Minibinder design against a bacterial CENP-V/GFA domain-containing protein

A loop tryptophan stands out at the binding site of this target, a bacterial CENP-V/GFA domain-containing protein. The site also holds a hydrophobic patch of valine, cysteine and isoleucine side chains, and loops bearing phenylalanines and charged residues. All structures here are generated by a model, and every effect on binding is predicted from them, not measured.

Target sequence: MKTYTVHCSCNRIELSLCGEPKARVICHCIDCRELLDGPFYPVTVWTDDTASVTRGESNLGIYQHPRLKMKKYFCTNCGEVLFNTNSVDWWAVPQWLIAKSHNNQLPRELTAVTHIFYEQRIVDVSDNLPKHLRGFSSPLFEG

Starting binder, 63 residues: NGSEEEDERLIRKAVEEAQTMLMFTDGRASEKEIRKRLESMRGKLSPSAYARLRREIDRLLSQ

Backbone model:
């Protein structure tokens, strides 16, 4: 069983992520794009018993989306996003954060295996991954 | 018994899929996808297993 130690850029906050994530995806949905201010969200998902804050919880700020149940957790000193949650108390942790804490190289086993909500994309991605139009059981993009 | 094991496996997978989906989009969009998946399971599970899955999905969507 592997443990990934992850921290914000100023190193005040540390997370521990254990074992295998429940999902490894690139999400294109408008909610993720709005919350994270990005063109898409490469992310790993961890359950509440496999992810924890191990240091610096007092520096952890919370942004509650004004209309949705989504919350963004960030370092109040350096501003970096650590993870987000939704109506399920699981943690979505950005791949870029994990990569930064591992010499700017994402561990290979944490790379994305699929795109979801690809019909809501604002950029095309030319990788070889499956591209689900919506959720995991939805049709694949064919173009 | 093999059928019961398969039903349990399918329920766990469907619930986990729903939980994961609730991480990514608002509840209304996720609810539509999750309920569509639930309906597709009706013919794949015994009636009692389907009722259990429906109850669990209802619980997740009420959070």
């Amino acid at each position: 069983m592997k443990t990934y130690t992850v921290h914000c850029s100023c190193n005040r906050i540390e997370l521990s992520l254990c074992g295998e994530p429940k999902a490894r995806v690139i999400c294109h949905c408008i909610d993720c794009r709005e919350l994270l201010d990005g063109p898409f969200y490469p992310v790993t998902v961890w359950t509440d018993d496999t992810a924890s804050v191990t240091r610096g919880e007092s520096n952890l700020g919370i942004y509650q989306h004004p209309r949705l149940k989504m919350k963004k957790y960030f370092c109040t000193n350096c501003g970096e996003v650590l993870f987000n949650t939704n109506s399920v108390d699981w943690w979505a942790v950005p791949q870029w954060l994990i990569a930064k804490s591992h010499n700017n190289q994402l561990p290979r086993e944490l790379t994305a295996v699929t795109h979801i909500f690809y019909e809501q994309r604002i950029v095309d991605v030319s990788d070889n991954l499956p591209k689900h139009l919506r959720g995991f059981s939805s049709p694949l993009f064919e173009g | 018994n093999g059928s019961e094991e398969e039903d349990e496996r399918l329920i766990r997978k469907a619930v986990e899929e729903a939980q994961t989906m609730l991480m990514f989009t608002d509840g209304r969009a996720s609810e539509k996808e999750i309920r569509k998946r639930l309906e597709s399971m009706r013919g794949k599970l015994s009636p009692s297993a389907y009722a259990r899955l429906r109850r669990e999905i209802d619980r997740l969507l009420s959070q």

The binder's first helix supplies most of the starting interface. Its F24 sits against target V25, C27, C32, V43, V45 and I116, while its Q19 and M23 meet the tryptophan, W90. The following loop hydrogen-bonds to target D31, and the second helix reaches target R134.

The first candidate carries E33K, replacing a second-helix glutamate that forms a salt bridge with target R134. The modelled interaction gets weaker, and the starting design remains the running best. The variant has no reliable pose, but swapping an attractive charge pair for a repulsive one is a likely cause.

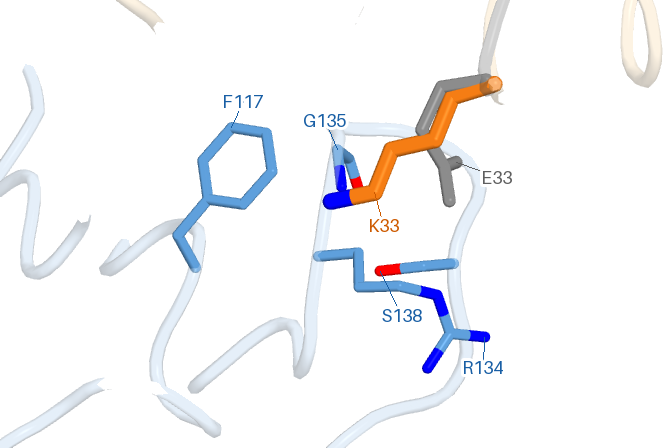
E33K is overlaid on the earlier pose near target R134 and S138, with the old side chain gray, the new one orange and target residues blue. Only one of the repeated predictions is pictured each time, with dashes for its possible hydrogen bonds; the discussion ignores those that don't recur across predictions.

M21E+E33K repeats that charge reversal and also changes binder M21, which lies against target F117, G135 and F136. Again the modelled interaction weakens. The binder cannot be placed with confidence; a carboxylate probably suits those phenylalanines poorly, though E33K was unfavorable by itself.

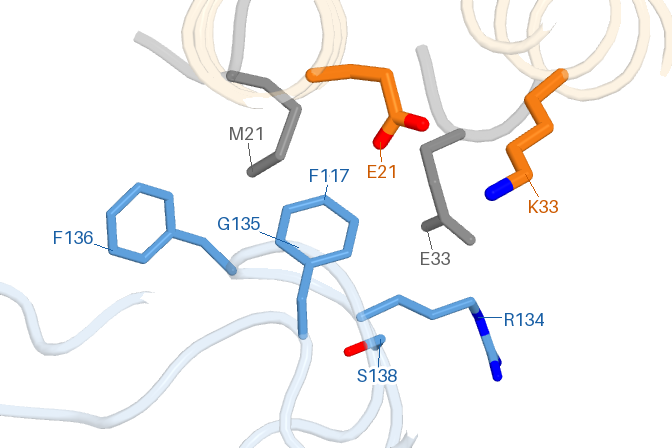
M21E+E33K is shown with target F117, R134, G135 and F136.

In E17H+M23E, the binder gives up a glutamate that touches target F136 and hydrogen-bonds to S137, and a methionine lodged among target T85, W90, W91 and A92. The result is a weaker modelled interaction. No dependable pose emerges. Burying a charge at binder position 23 could be costly, but the mutations are not tested separately.

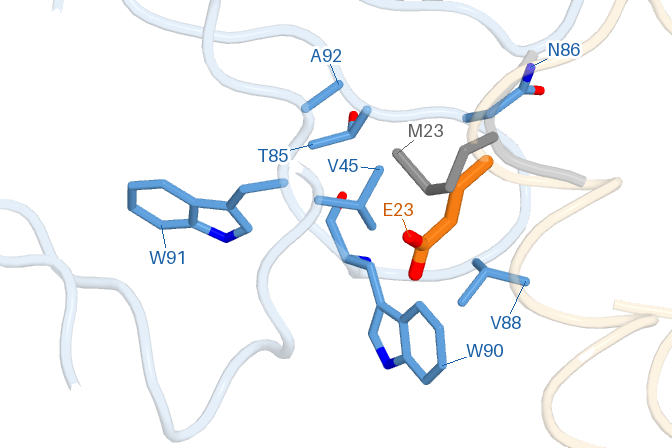
M23E is overlaid on the earlier pose among target T85, W90, W91 and A92.

E16F+Q19K alters the first helix, where E16 forms a salt bridge with target K22 and Q19 rests on target W90. The modelled interaction gets stronger, and this candidate becomes the running best. Binder F16 now lies against target W90 and F136, and K19 against target V88 and W90. The added nonpolar contact plausibly outweighs the lost salt bridge and some lost packing by binder M21 and M23, although neither mutation is isolated here.

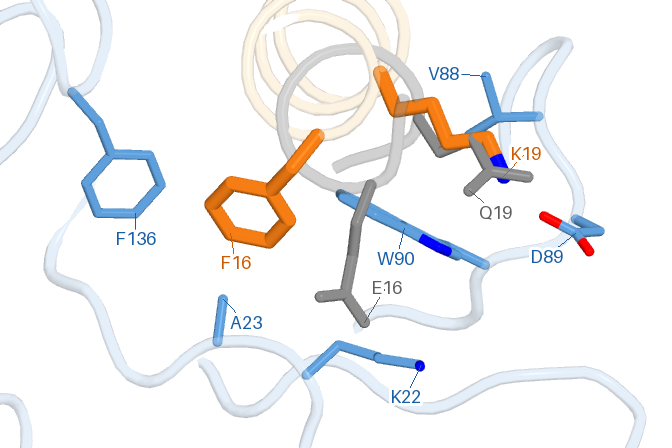
E16F+Q19K is shown with target K22, V88, W90 and F136.

F16L+K19R changes the same pair, the ring on target W90 and F136 and the lysine on target V88 and W90. This time the modelled interaction is far weaker. Binder L16 touches target K22 and W90 but misses F136, and R19 keeps only target W90. Leucine may be a poor substitute for a flat ring among aromatic neighbors, and the arginine may add to the loss.

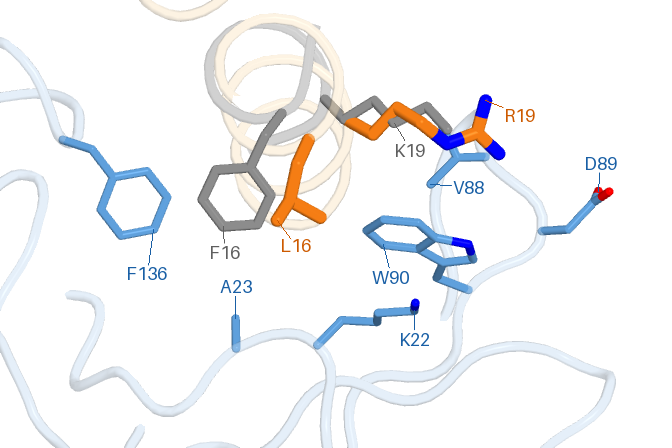
F16L+K19R appears beside target K22, V88, W90 and F136.

M23R+R37K involves both helices. In the running best, M23 contacts target T85, V88, W90 and A92, with a backbone hydrogen bond to N86, while binder R37 hydrogen-bonds to target S137. A much weaker modelled interaction follows. Without a trustworthy pose the cause is uncertain, but a charge in the largely nonpolar surroundings of position 23 is again suspect.

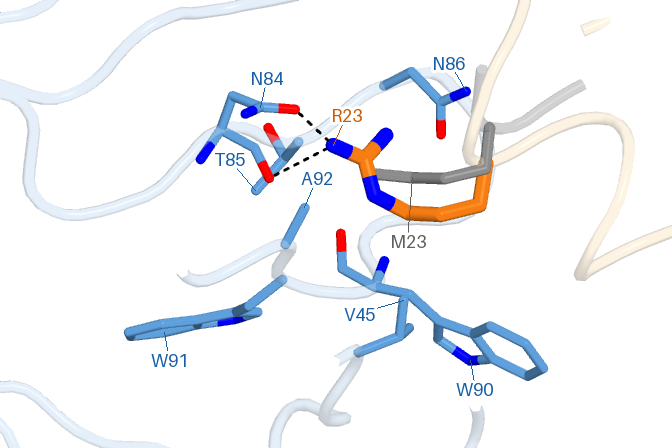
M23R is shown among target T85, N86, W90 and A92.

M23F alone replaces that methionine, between target T85, V88, W90 and A92, with an aromatic ring. It strengthens the modelled interaction and is carried forward. Binder F23 keeps those contacts and the backbone hydrogen bond, and also packs against target N86. A larger, more rigid side chain that stays nonpolar probably fills the space better.

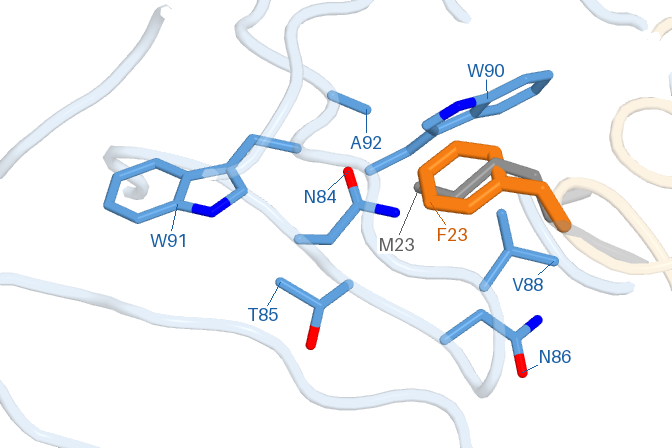
M23F is shown among target T85, N86, V88, W90 and A92.

F16G removes a binder side chain that now touches target K22, W90 and F136. The modelled interaction becomes far weaker. No pose is convincing, but this single mutation shows that the position matters, probably through the ring's packing and perhaps also because glycine destabilizes helices.

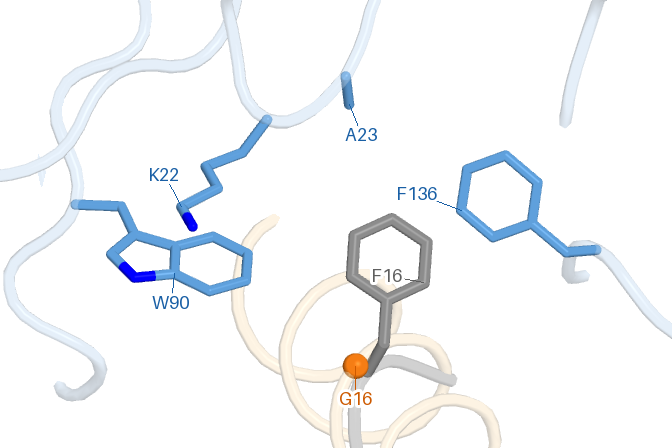
F16G is shown beside target K22, W90 and F136.

E17D+F24Y shortens the binder residue that hydrogen-bonds to target S137 and adds a hydroxyl to the ring in the target's valine and cysteine patch. Together they weaken the modelled interaction greatly. The binder's placement is uncertain; one plausible explanation is that the patch offers neither room nor a partner for the hydroxyl.

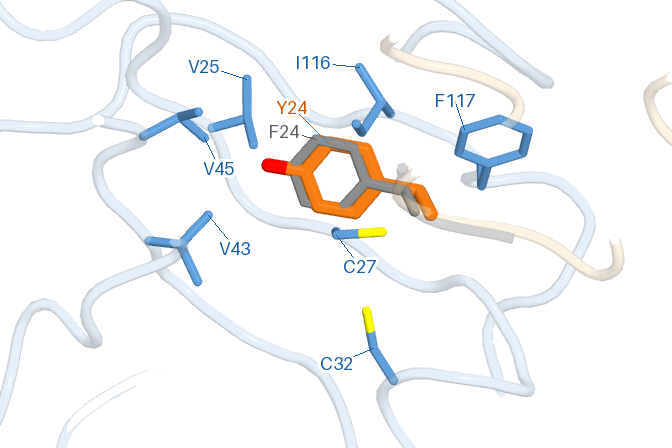
F24Y is shown with target V25, C27, C32, V43, V45 and I116.

E17D+T20V pairs the same shortening near target S137 with a change to binder T20, which rests on target F136. The modelled interaction grows stronger, and both mutations join the running best. D17 keeps the hydrogen bond, V20 reaches target W90 as well as F136, and binder E33 regains packing against target R134. Trading threonine's hydroxyl for a methyl likely suits the aromatic surface. Since D17 is tolerated here, F24Y is the likelier cause of the previous result.

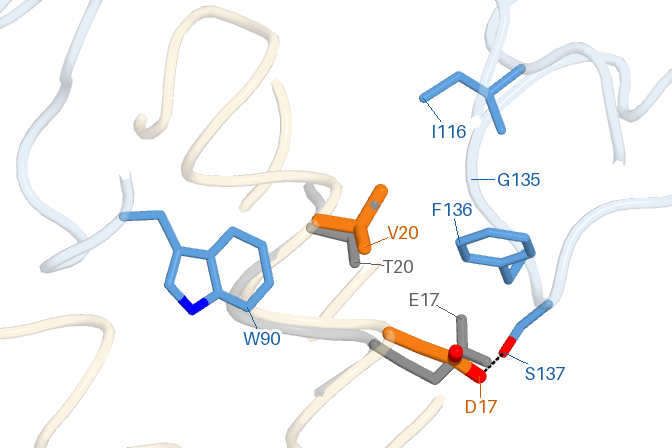
E17D+T20V is shown with target W90, F136 and S137.

F16A+D26S trims the ring lying on target K22, W90 and F136, and replaces a loop aspartate that touches target L68 and bonds through its backbone to target D31. The modelled interaction gets much weaker. Binder A16 only grazes target W90, S26 keeps target L68 but loses the hydrogen bond, and binder R37 no longer packs against target S137. Loss of the ring fits the glycine result, though the loop may contribute.

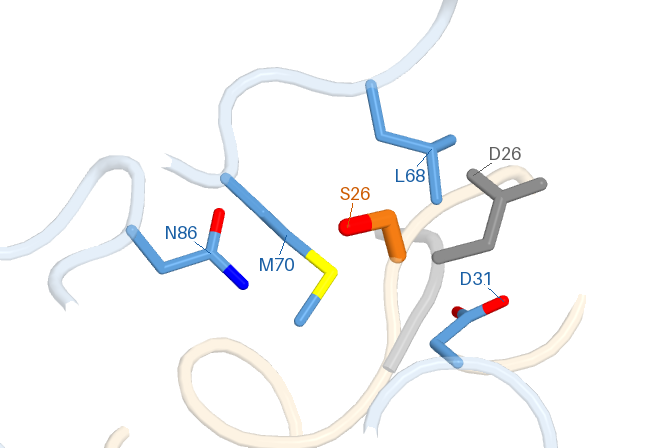
D26S is shown near target D31, L68, M70 and N86.

F24M+E33F exchanges the binder's ring in the hydrophobic patch for a flexible chain, and its salt-bridge partner for target R134 for a ring. This leaves the modelled interaction far weaker. M24 retains only target C27, and F33 touches target R134 without pairing charges. Either loss could matter, and a new contact between binder F23 and target V45 evidently does not compensate.

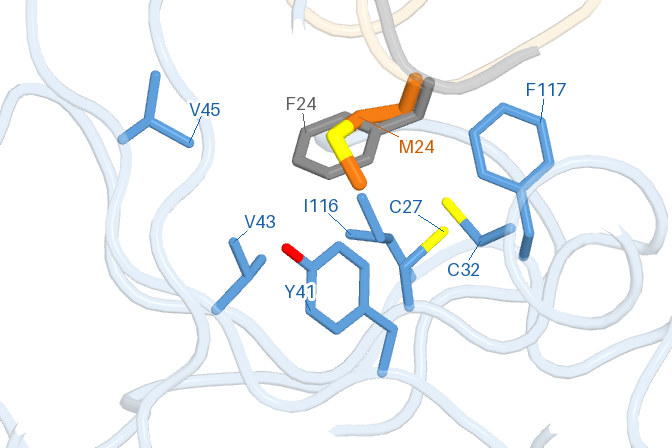
F24M is shown with target C27, C32, V43, V45 and I116.

G27A+R37N falls in the second helix, where G27 has no consistent target contact and R37 leans on target S137. The modelled interaction comes out stronger, making this the running best. Binder A27 likewise has no consistent partner and N37 only brushes target S137, so the contacts do not explain the gain. Alanine may steady the helix, but that is conjecture.

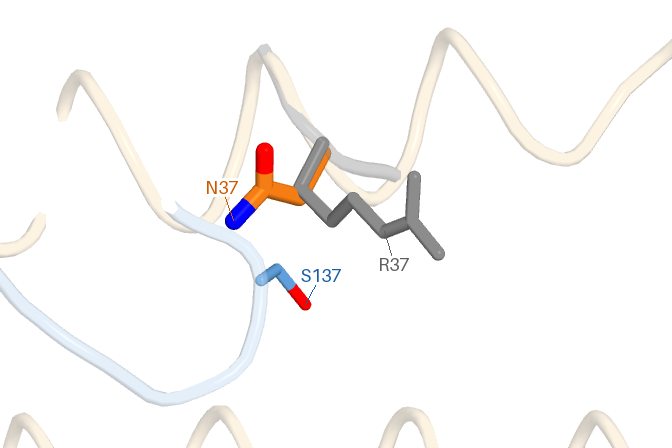
R37N is shown beside target S137.

With E33M, the binder glutamate paired with target R134 becomes a neutral residue of similar length. The modelled interaction weakens. M33 still lies against the arginine but forms no salt bridge, which suggests, in line with the lysine and phenylalanine variants, that the negative charge is what counts.

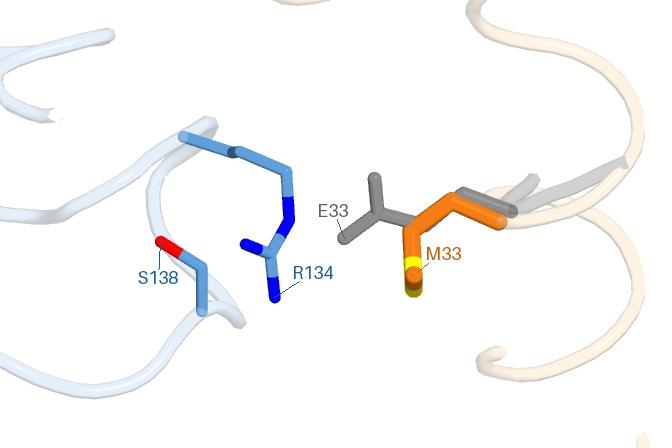
E33M is shown with target R134 and S138.

V20L+F23Y enlarges both the valine on target W90 and F136 and the ring among target T85, N86, V88, W90 and A92. The candidate has a far weaker modelled interaction. Yet L20 adds contact with target I116, and Y23 hydrogen-bonds to the backbone of target N84 and A92. Binder T25, meanwhile, loses its hydrogen bond to target D31. The extra bulk may shift the binder's seating, but the contacts alone do not account for so large a drop.

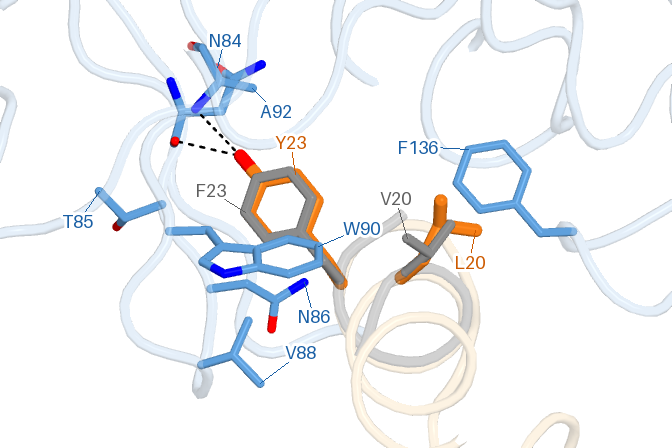
V20L+F23Y is shown with target N84, W90, A92 and F136.

F16R puts a long, charged side chain where the binder's ring meets target K22, W90 and F136. The modelled interaction gets weaker. R16 hydrogen-bonds to the backbone of target K22 and keeps F136 but leaves W90, and binder F23 loses target V88. The new polar bond apparently cannot replace packing on the tryptophan.

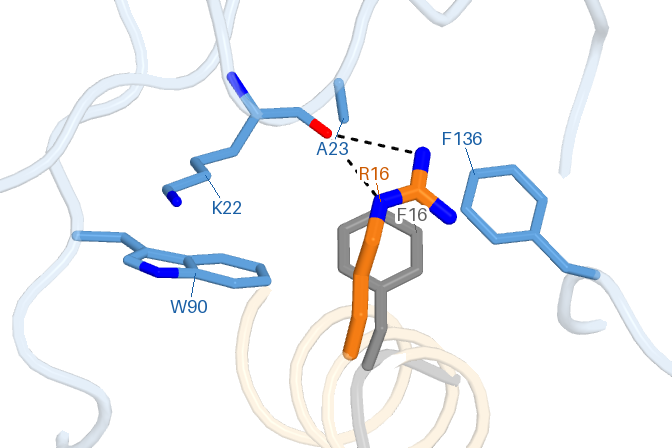
F16R is shown beside target K22, A23, W90 and F136.

F16L+D17S replaces the same ring along with the aspartate that hydrogen-bonds to target S137. The pair makes the modelled interaction much weaker. L16 touches target W90 and F136 but not K22, while S17 keeps the hydrogen bond and adds target F136. So modest a change in contacts explains little, but both candidates with L16 fare badly, pointing to a preference for an aromatic side chain.

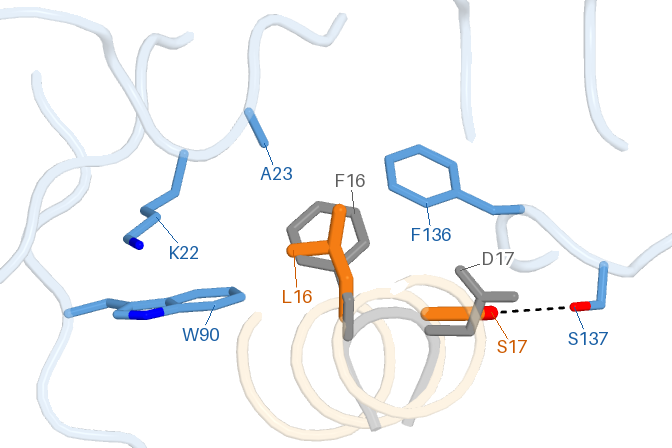
F16L+D17S is shown with target K22, W90, F136 and S137.

F24H swaps the ring that contacts target V25, C27, C32, V43, V45 and I116 for an imidazole. The modelled interaction weakens sharply. H24 keeps target C27, C32 and I116 and gains F117 but loses the valines, and binder F23 parts from target V88. Histidine is probably too small and polar for this patch.

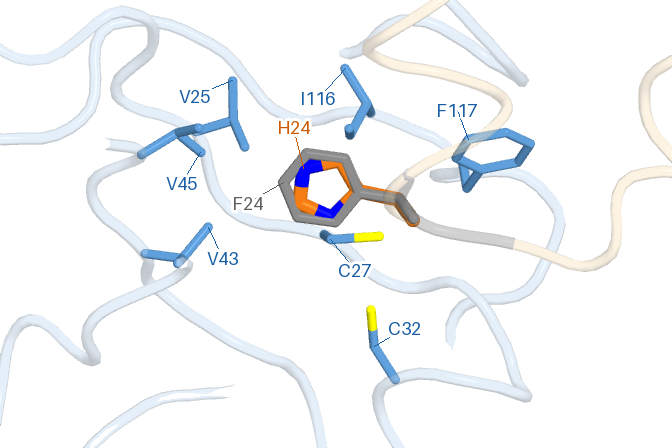
F24H is shown with target V25, C27, C32, V43, V45, I116 and F117.

The best design overall is E16F+E17D+Q19K+T20V+M23F+G27A+R37N. Its modelled interaction is far stronger than the starting design's, and its interface is predicted with confidence.

Final sequence: NGSEEEDERLIRKAVFDAKVMLFFTDARASEKEIRKNLESMRGKLSPSAYARLRREIDRLLSQ

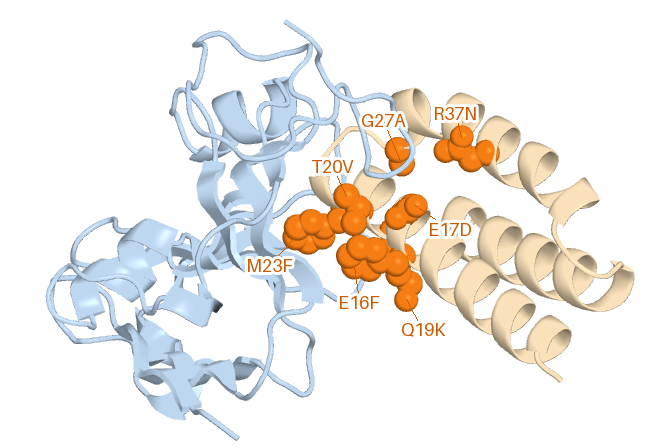
The final complex shows the target in pale blue and the binder in pale orange, with side chains that differ from the start as orange spheres.

The predictions favor a binder helix with phenylalanines at positions 16, 23 and 24. F16 covers target W90 and F136, F23 fits among target T85, N86, V88, W90 and A92, and F24 fills the valine and cysteine patch. They also favor a negative charge at binder position 33, opposite target R134. A compact nonpolar V20, along with D17, K19, A27 and N37, belongs to the preferred binder, though each arrived in a pair and its own contribution is unresolved. That design also keeps M21 against target F117, backbone hydrogen bonds from L22 and F23 to target N86, and hydrogen bonds from T25 and D26 to target D31.

The predictions disfavor small, aliphatic or charged replacements for binder F16, histidine at position 24, and loss of the acid at 33. On the evidence of paired mutations, it is also best to avoid charge at binder position 23, tyrosine or methionine at 24, and added bulk at 20 and 23 together, even when it brings new hydrogen bonds.